# Substitutions in a nanobody against the UvrC GIY-YIG domain

The target is the GIY-YIG domain of UvrABC system protein C from Petrotoga mobilis: KKPGVYIFKNNKGDPIYIGKAKNLKNRVSSYFNKKNYIGNEKTYEMLEKATNLDYIITSNENQAFILEANLIYIHKPKYNI

The starting binder is a nanobody (VHH): EVQLQASGGGLVQPGGSLRLSCAASGIISRIKFVSWYRQAPGKQREVVATINSGGLTLYQDSVEGRFTISRDMAKNTVYLQMNSLKPEDTAVYFCNALVSRRLGEEYWGQGTQVTVSS

In silico complex, binder last:
Amino acid sequence: KKPGVYIFKNNKGDPIYIGKAKNLKNRVSSYFNKKNYIGNEKTYEMLEKATNLDYIITSNENQAFILEANLIYIHKPKYNI
Amino acid sequence: EVQLQASGGGLVQPGGSLRLSCAASGIISRIKFVSWYRQAPGKQREVVATINSGGLTLYQDSVEGRFTISRDMAKNTVYLQMNSLKPEDTAVYFCNALVSRRLGEEYWGQGTQVTVSS
Repeated sequence: KKPGVYIFKNNKGDPIYIGKAKNLKNRVSSYFNKKNYIGNEKTYEMLEKATNLDYIITSNENQAFILEANLIYIHKPKYNI
Repeated sequence: EVQLQASGGGLVQPGGSLRLSCAASGIISRIKFVSWYRQAPGKQREVVATINSGGLTLYQDSVEGRFTISRDMAKNTVYLQMNSLKPEDTAVYFCNALVSRRLGEEYWGQGTQVTVSS
């Protein structure tokens, strides 16, 4: 029920994909659903390579949007393009 | 090509623990994700926990903090440690292996019944 940013990381701890959500738990749980990545080769590859998942709770969706943009700019994660 | 054998179910009191096992055989090198699903009477089958080949674990919100998915690479077995069991965890539990990014090629084990009741 909390907005924020989630970060998939590889075995070295490097962020490989960063995303935002209105509800972090719902969004993270949706990655279990095969419909969200079958037919999407990049998402499947990212999930196959990920070894860890962290997230940062924000006070609202706008803060999540800003944080996501900053973290993507800083880390240039492989699967964010 | 992949065969899955699920075991470890049983009858337990609320607050108790069970450990489910999912042993894999066949061409197991192709397995990318292993998941535990459950299906309670009258309900749709739902995913409970998933582990990928690199060790990433994901949990349904209702079980996070109580259930732990893990694997033993030497035995090709995935476990679901279920602690602090509640009556709402009563269901048939199934393990599932996803082996292909194309078309969702998957294999299912037979169900194992978990019953939480006083």

Residues are numbered sequentially along each chain, without an antibody numbering scheme. All structures and binding outcomes here are computed, not measured.

The site spans helices, strands and connecting loops. In the starting model, CDR1 residues K32 and F33 meet a helical surface formed by target Y44, L47 and E48. CDR2 covers target F32 and reaches the strand residues around target F8 and L53. CDR3 lies against target K34, Y37, Y44 and E48, while framework D61 and E64 pair with target K25.

Each trial alters the incumbent, the best design so far, and is compared with it. Substitutions always refer to the binder.

## Trial 1: F33→R, G54→I, G55→N and S100→K

The predicted affinity of this variant comes out far behind the starting design's. In CDR1, arginine replaces a ring that packs against target Y44 and L47. The CDR2 glycines only graze target T51, as CDR3 S100 does target Y44. Putting a charge on a hydrophobic patch may be costly, but the variant has no reliable pose and no substitution is isolated.

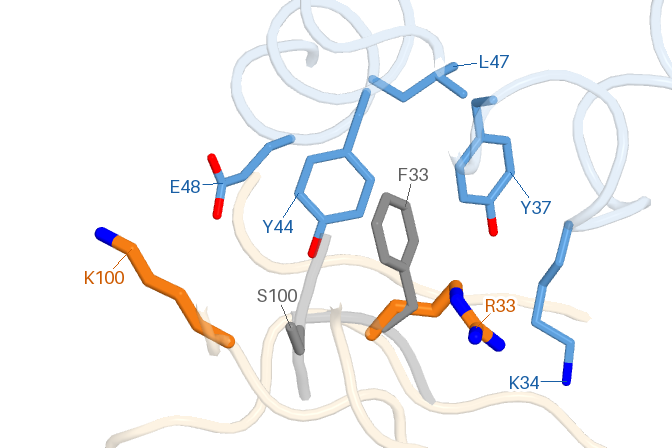
F33→R and S100→K overlaid on the earlier pose near target Y37, Y44, L47 and E48, with old side chains gray, new ones orange and target residues blue. Throughout, dashed lines are the polar contacts of just the one model drawn; the discussion ignores those that don't recur across predictions.

## Trial 2: T50→S, G54→V, L58→F and E106→L

Incorporating these substitutions is expected to reduce affinity sharply. Binder T50 and L58, in CDR2, both rest on target F32, and one shrinks while the other grows. Valine adds bulk near target T51, and leucine cannot keep the salt bridge from CDR3 E106 to target K34. With the placement uncertain, any of these could be responsible.

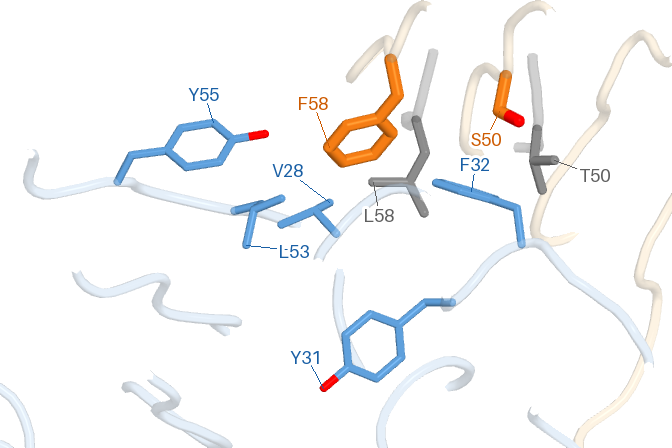
L58→F and T50→S beside target V28, Y31, F32 and L53.

## Trial 3: L58→M

Judged against the incumbent, this variant's predicted hold is neither firmer nor looser. Methionine keeps leucine's contact with target F32 and also reaches target V28 and S29. A flexible hydrophobic chain seems acceptable here, but touching more residues brings no clear gain. Leucine stays.

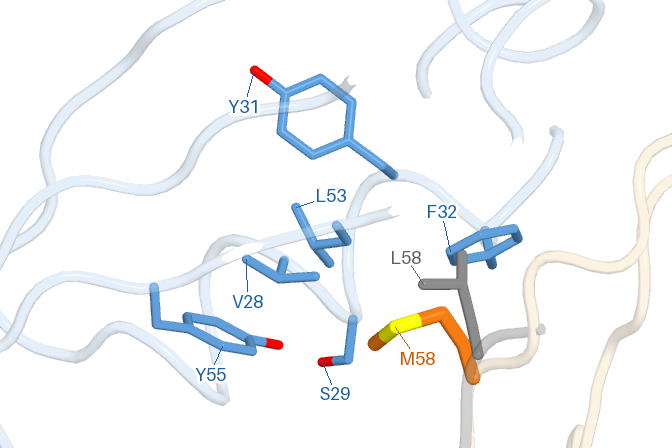
L58→M among target V28, S29, F32 and L53.

## Trial 4: F33→Y

F33→Y likely makes the nanobody a looser binder. Tyrosine adds only a hydroxyl to the ring that lies on target Y44 and L47. That group may crowd the patch or lose water without finding a hydrogen-bond partner, though the modelled pose is too uncertain to say.

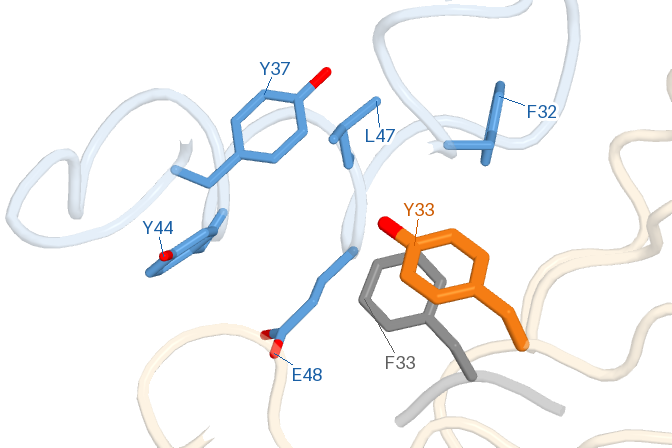
F33→Y near target F32, Y44, L47 and E48.

## Trial 5: G55→Y

The computed affinity of the G55→Y variant comes out behind the incumbent's. This CDR2 glycine scarcely meets target T51, and the variant has no dependable pose, so contacts do not explain the loss. Glycine allows backbone angles that other residues resist, and the loop may rely on that freedom.

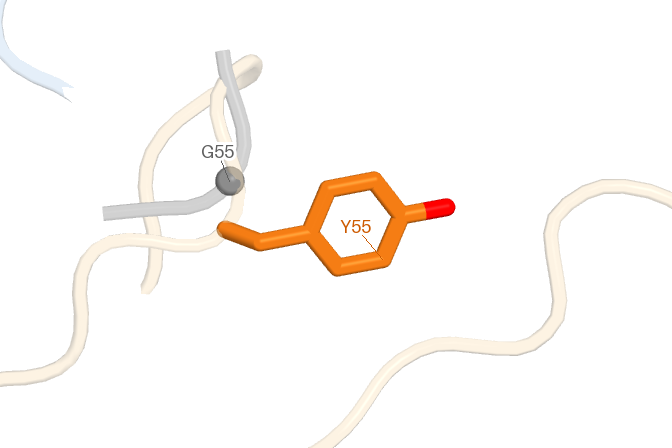
G55→Y, with no target residue close enough to be drawn.

## Trial 6: F33→N, L98→I, R101→S and G104→S

This combination is predicted to reduce affinity greatly. Asparagine removes the ring on target Y44 and L47. In CDR3, serine is too short and uncharged to keep binder R101's salt bridge with target E48, isoleucine reshapes the contact with target K34 and Y37, and position 104 gains a side chain near target I38. Stripping the helix of partners is a plausible cause, but no trustworthy pose confirms it.

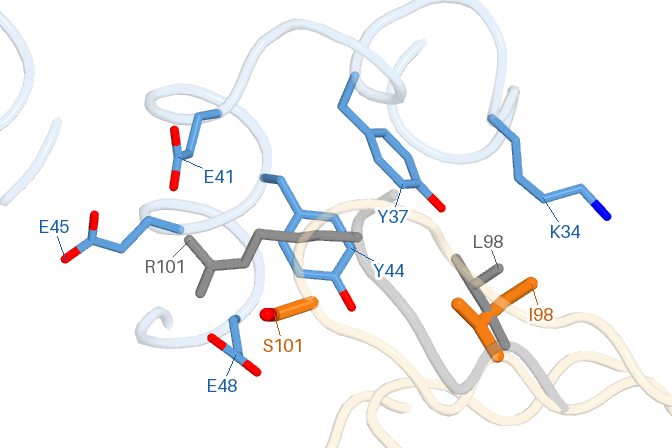
R101→S and L98→I overlaid on the earlier pose, with target K34, Y37, Y44 and E48.

## Trial 7: T50→Q, N52→S, L56→S and E106→Q

Against the incumbent, this variant's modelled hold is far looser. Binder N52 hydrogen-bonds to the backbone of target L47 and A50, which serine may be too short to reach. Binder L56 covers target F8 and A50 through L53, a surface serine would leave largely bare. The glutamines place a longer polar chain by target F32 and remove the charge facing target K34. The pose is unresolved, and these effects cannot be separated.

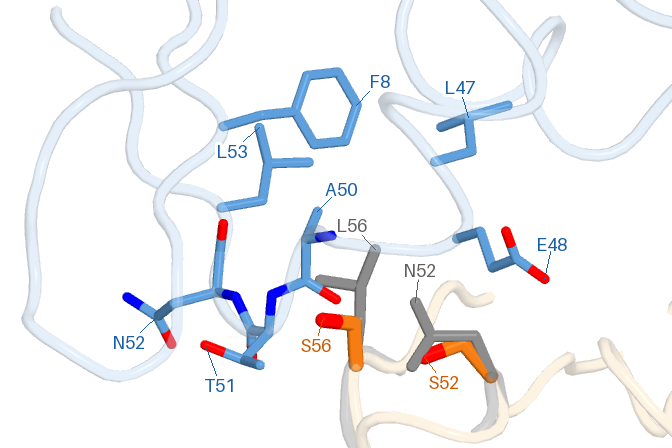
L56→S and N52→S overlaid on the earlier pose, with target F8, L47, A50 and L53.

## Trial 8: E106→W

E106→W likely makes a much looser binder. A bulky neutral ring replaces the glutamate paired with target K34, and no convincing pose remains. All the variants that remove this charge fare badly, suggesting that the salt bridge helps in the starting pose. Only tryptophan is tested alone, however, and its size could also matter.

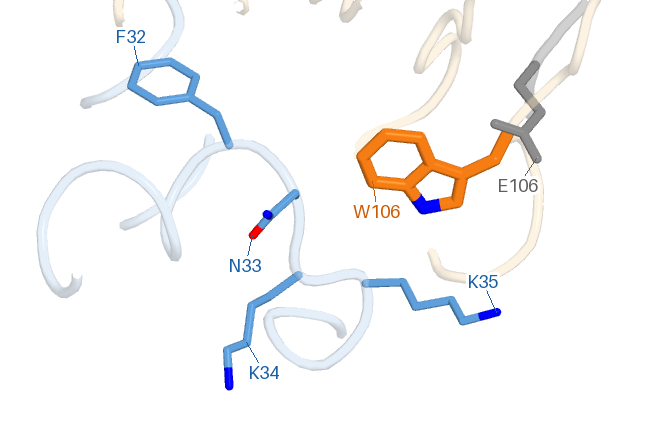
E106→W near target F32, N33, K34 and K35.

## Trial 9: F33→I

The predicted affinity of the F33→I variant falls far behind the incumbent's, and its placement is uncertain. Isoleucine is hydrophobic, but its short, branched shape offers no flat face to target Y44 and L47. Taken with the tyrosine result, this suggests that the patch suits phenylalanine's particular shape and nonpolar edge.

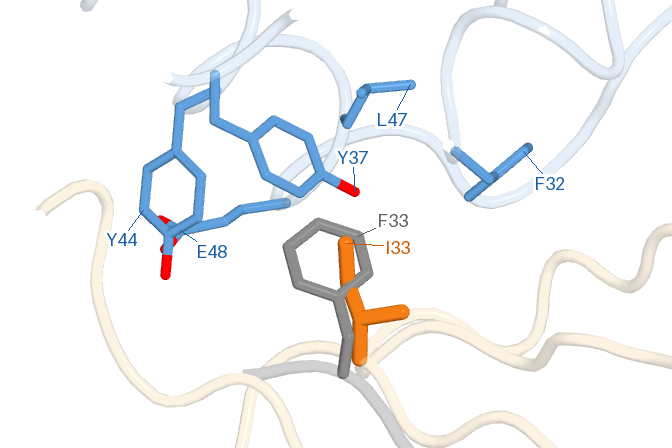
F33→I near target F32, Y44, L47 and E48.

## Trial 10: G54→R

Incorporating G54→R is predicted to boost affinity. Where glycine only brushes target T51, arginine packs along target K49 and T51 and hydrogen-bonds to the backbone of target E48. Its long chain and hydrogen-donating tip plausibly outweigh repulsion from the lysine. The earlier isoleucine and valine lack such a tip, although neither was tested alone. This variant becomes the incumbent.

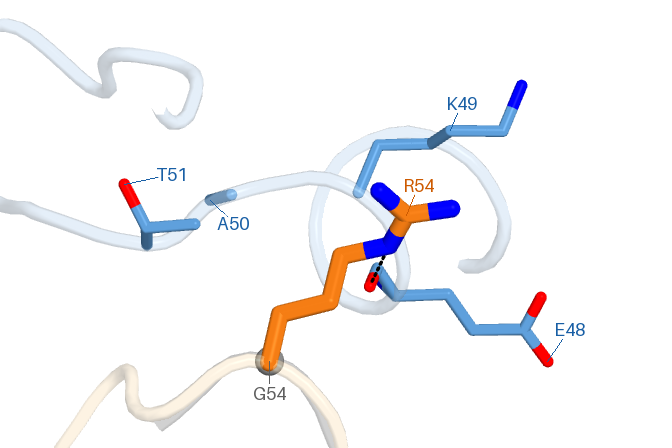
G54→R alongside target E48, K49, A50 and T51.

## Trial 11: L98→K

Judged against the new incumbent, the L98→K variant's predicted hold is firmer. Binder L98 by now makes only glancing contact with target Y37 and Y44. Lysine packs against target F32 and Y37, whose rings can accommodate both its hydrocarbon stem and its positive charge.

The pose also shifts. Binder F33 gains target F32, framework Y37 hydrogen-bonds to the backbone of target F32, and framework V47 meets target V28. Salt bridges from binder E64 to target K25 and from binder R101 to target E41 disappear. The gain may therefore reflect the whole rearrangement. K98 is carried forward with R54.

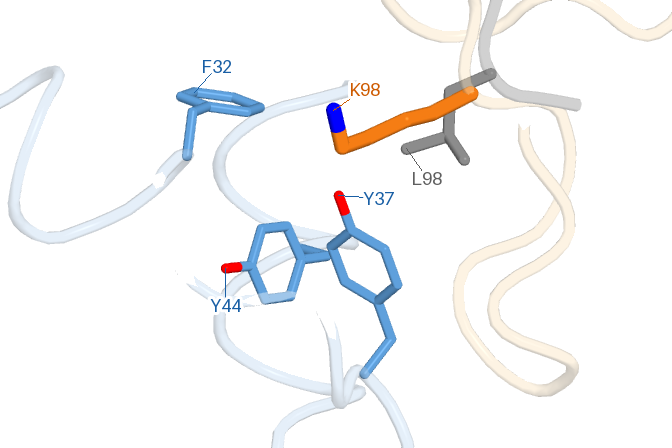
L98→K among target F32, Y37 and Y44.

## Trial 12: T50→V

T50→V likely leaves the nanobody neither tighter nor looser. Swapping threonine's hydroxyl for a methyl keeps target F32 in contact and adds target V28. In CDR3, binder L103 gains target Y37, while binder R101 and R102 stop packing on target Y44 and E41, respectively. These gains and losses may cancel. The incumbent keeps threonine.

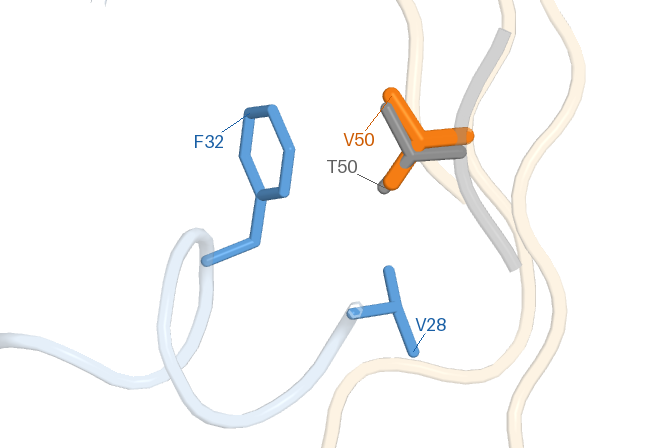
T50→V beside target V28 and F32.

## Trial 13: L56→G

The computed affinity of the L56→G variant comes out far behind the incumbent's. Glycine removes the entire side chain lying across target F8, A50, T51 and N52, and the binder can no longer be placed with confidence. Together with the earlier serine-containing variant, this points to leucine as a hydrophobic anchor.

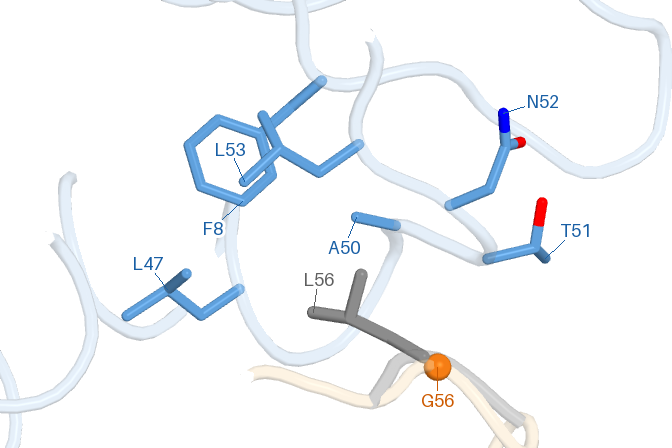
L56→G overlaid on the earlier pose, with target F8, A50, T51 and N52.

## Trial 14: L58→M

On the present incumbent, L58→M is expected to reduce affinity. Leucine now contacts target V28, F32 and L53, and methionine keeps these while adding target F8. The contacts do not explain the decline. The same substitution was neutral in trial 3, so its effect appears to depend on its surroundings. Leucine is retained.

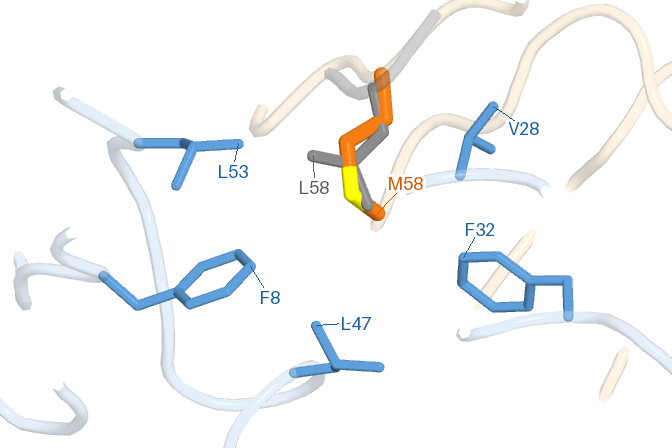
L58→M among target F8, V28, F32 and L53.

## Trial 15: N52→H, R54→K, Y59→I and G104→F

This variant's predicted hold is far looser than the incumbent's. Histidine and lysine alter the CDR2 side chains that hydrogen-bond to the backbone of target L47, E48 and A50. Both can donate hydrogen bonds, but with different reach and geometry. Binder Y59 only skims target V28, as G104 does target K35 and Y37. Disrupted backbone bonding is a reasonable suspect, though there is no settled pose or single substitution to check it against.

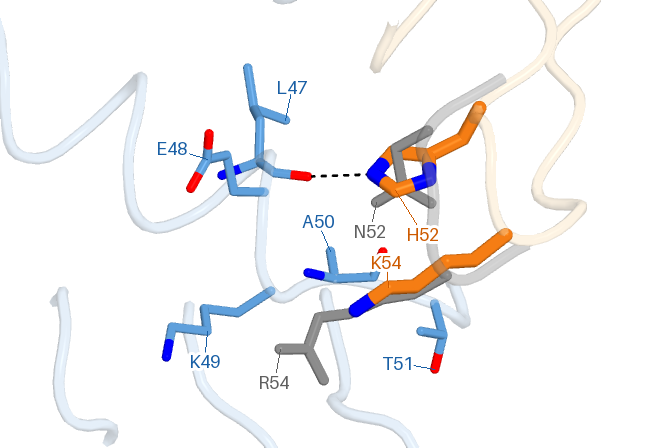
N52→H and R54→K near target L47, E48, K49 and A50.

## Trial 16: T50→V, L58→M, R102→S and G104→Y

Together these substitutions likely make a tighter binder. Binder V50 contacts target V28 as well as F32. Binder M58 leaves target F32, keeps target V28 and L53, and adds target F8, R27 and Y31. In CDR3, Y104 turns a marginal contact into packing on target Y37 and I38 and a hydrogen bond to target N36. S102 gives up the salt bridge with target E41 and finds no steady partner, while binder R101 loses its packing on target Y44 and E45.

Alone on this incumbent, T50→V was neutral and L58→M unfavorable. The gain could thus come from the CDR3 changes or from cooperation among the substitutions. All four are kept.

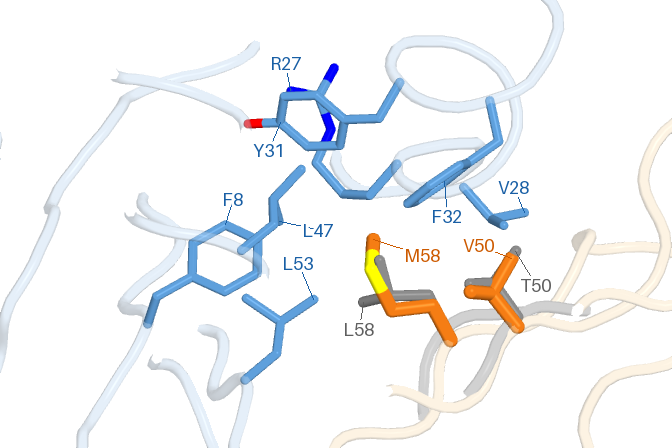
L58→M and T50→V among target F8, R27, V28, Y31, F32 and L53.

## The resulting design

The best design overall carries T50→V, G54→R, L58→M, L98→K, R102→S and G104→Y: EVQLQASGGGLVQPGGSLRLSCAASGIISRIKFVSWYRQAPGKQREVVAVINSRGLTMYQDSVEGRFTISRDMAKNTVYLQMNSLKPEDTAVYFCNAKVSRSLYEEYWGQGTQVTVSS

Its predicted binding is far better than the starting design's, with moderate confidence in the modelled interface.

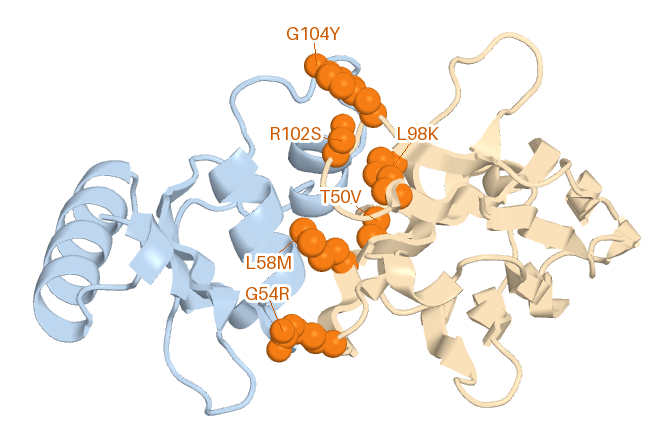
The whole final complex, with the target pale blue, the binder pale orange and side chains that differ from the start as orange spheres.

## What the predictions favor against this target

The predictions favor phenylalanine at binder position 33, against target F32, L47 and E48, and leucine at 56, across the surface around target F8. Between them, binder N52 and R54 supply hydrogen bonds to the target backbone at L47, E48 and A50. Arginine has the direct support of a single substitution, whereas asparagine was replaced only in combinations.

Around target F32 and Y37, the models favor a long, positively charged lysine at binder 98, with framework V47 and Y37 supporting the contact with target F32. Hydrophobic V50 and M58 near target V28, and an aromatic hydrogen-bonding Y104 near target N36, are supported only as a group with S102.

The changes to avoid are swapping binder F33 even for similar residues, removing the L56 side chain, and putting a bulky ring at binder 55 or 106. Salt bridges need judging in context: binder E106's appears useful in the starting pose, yet the final model rests mainly on packing and backbone hydrogen bonds.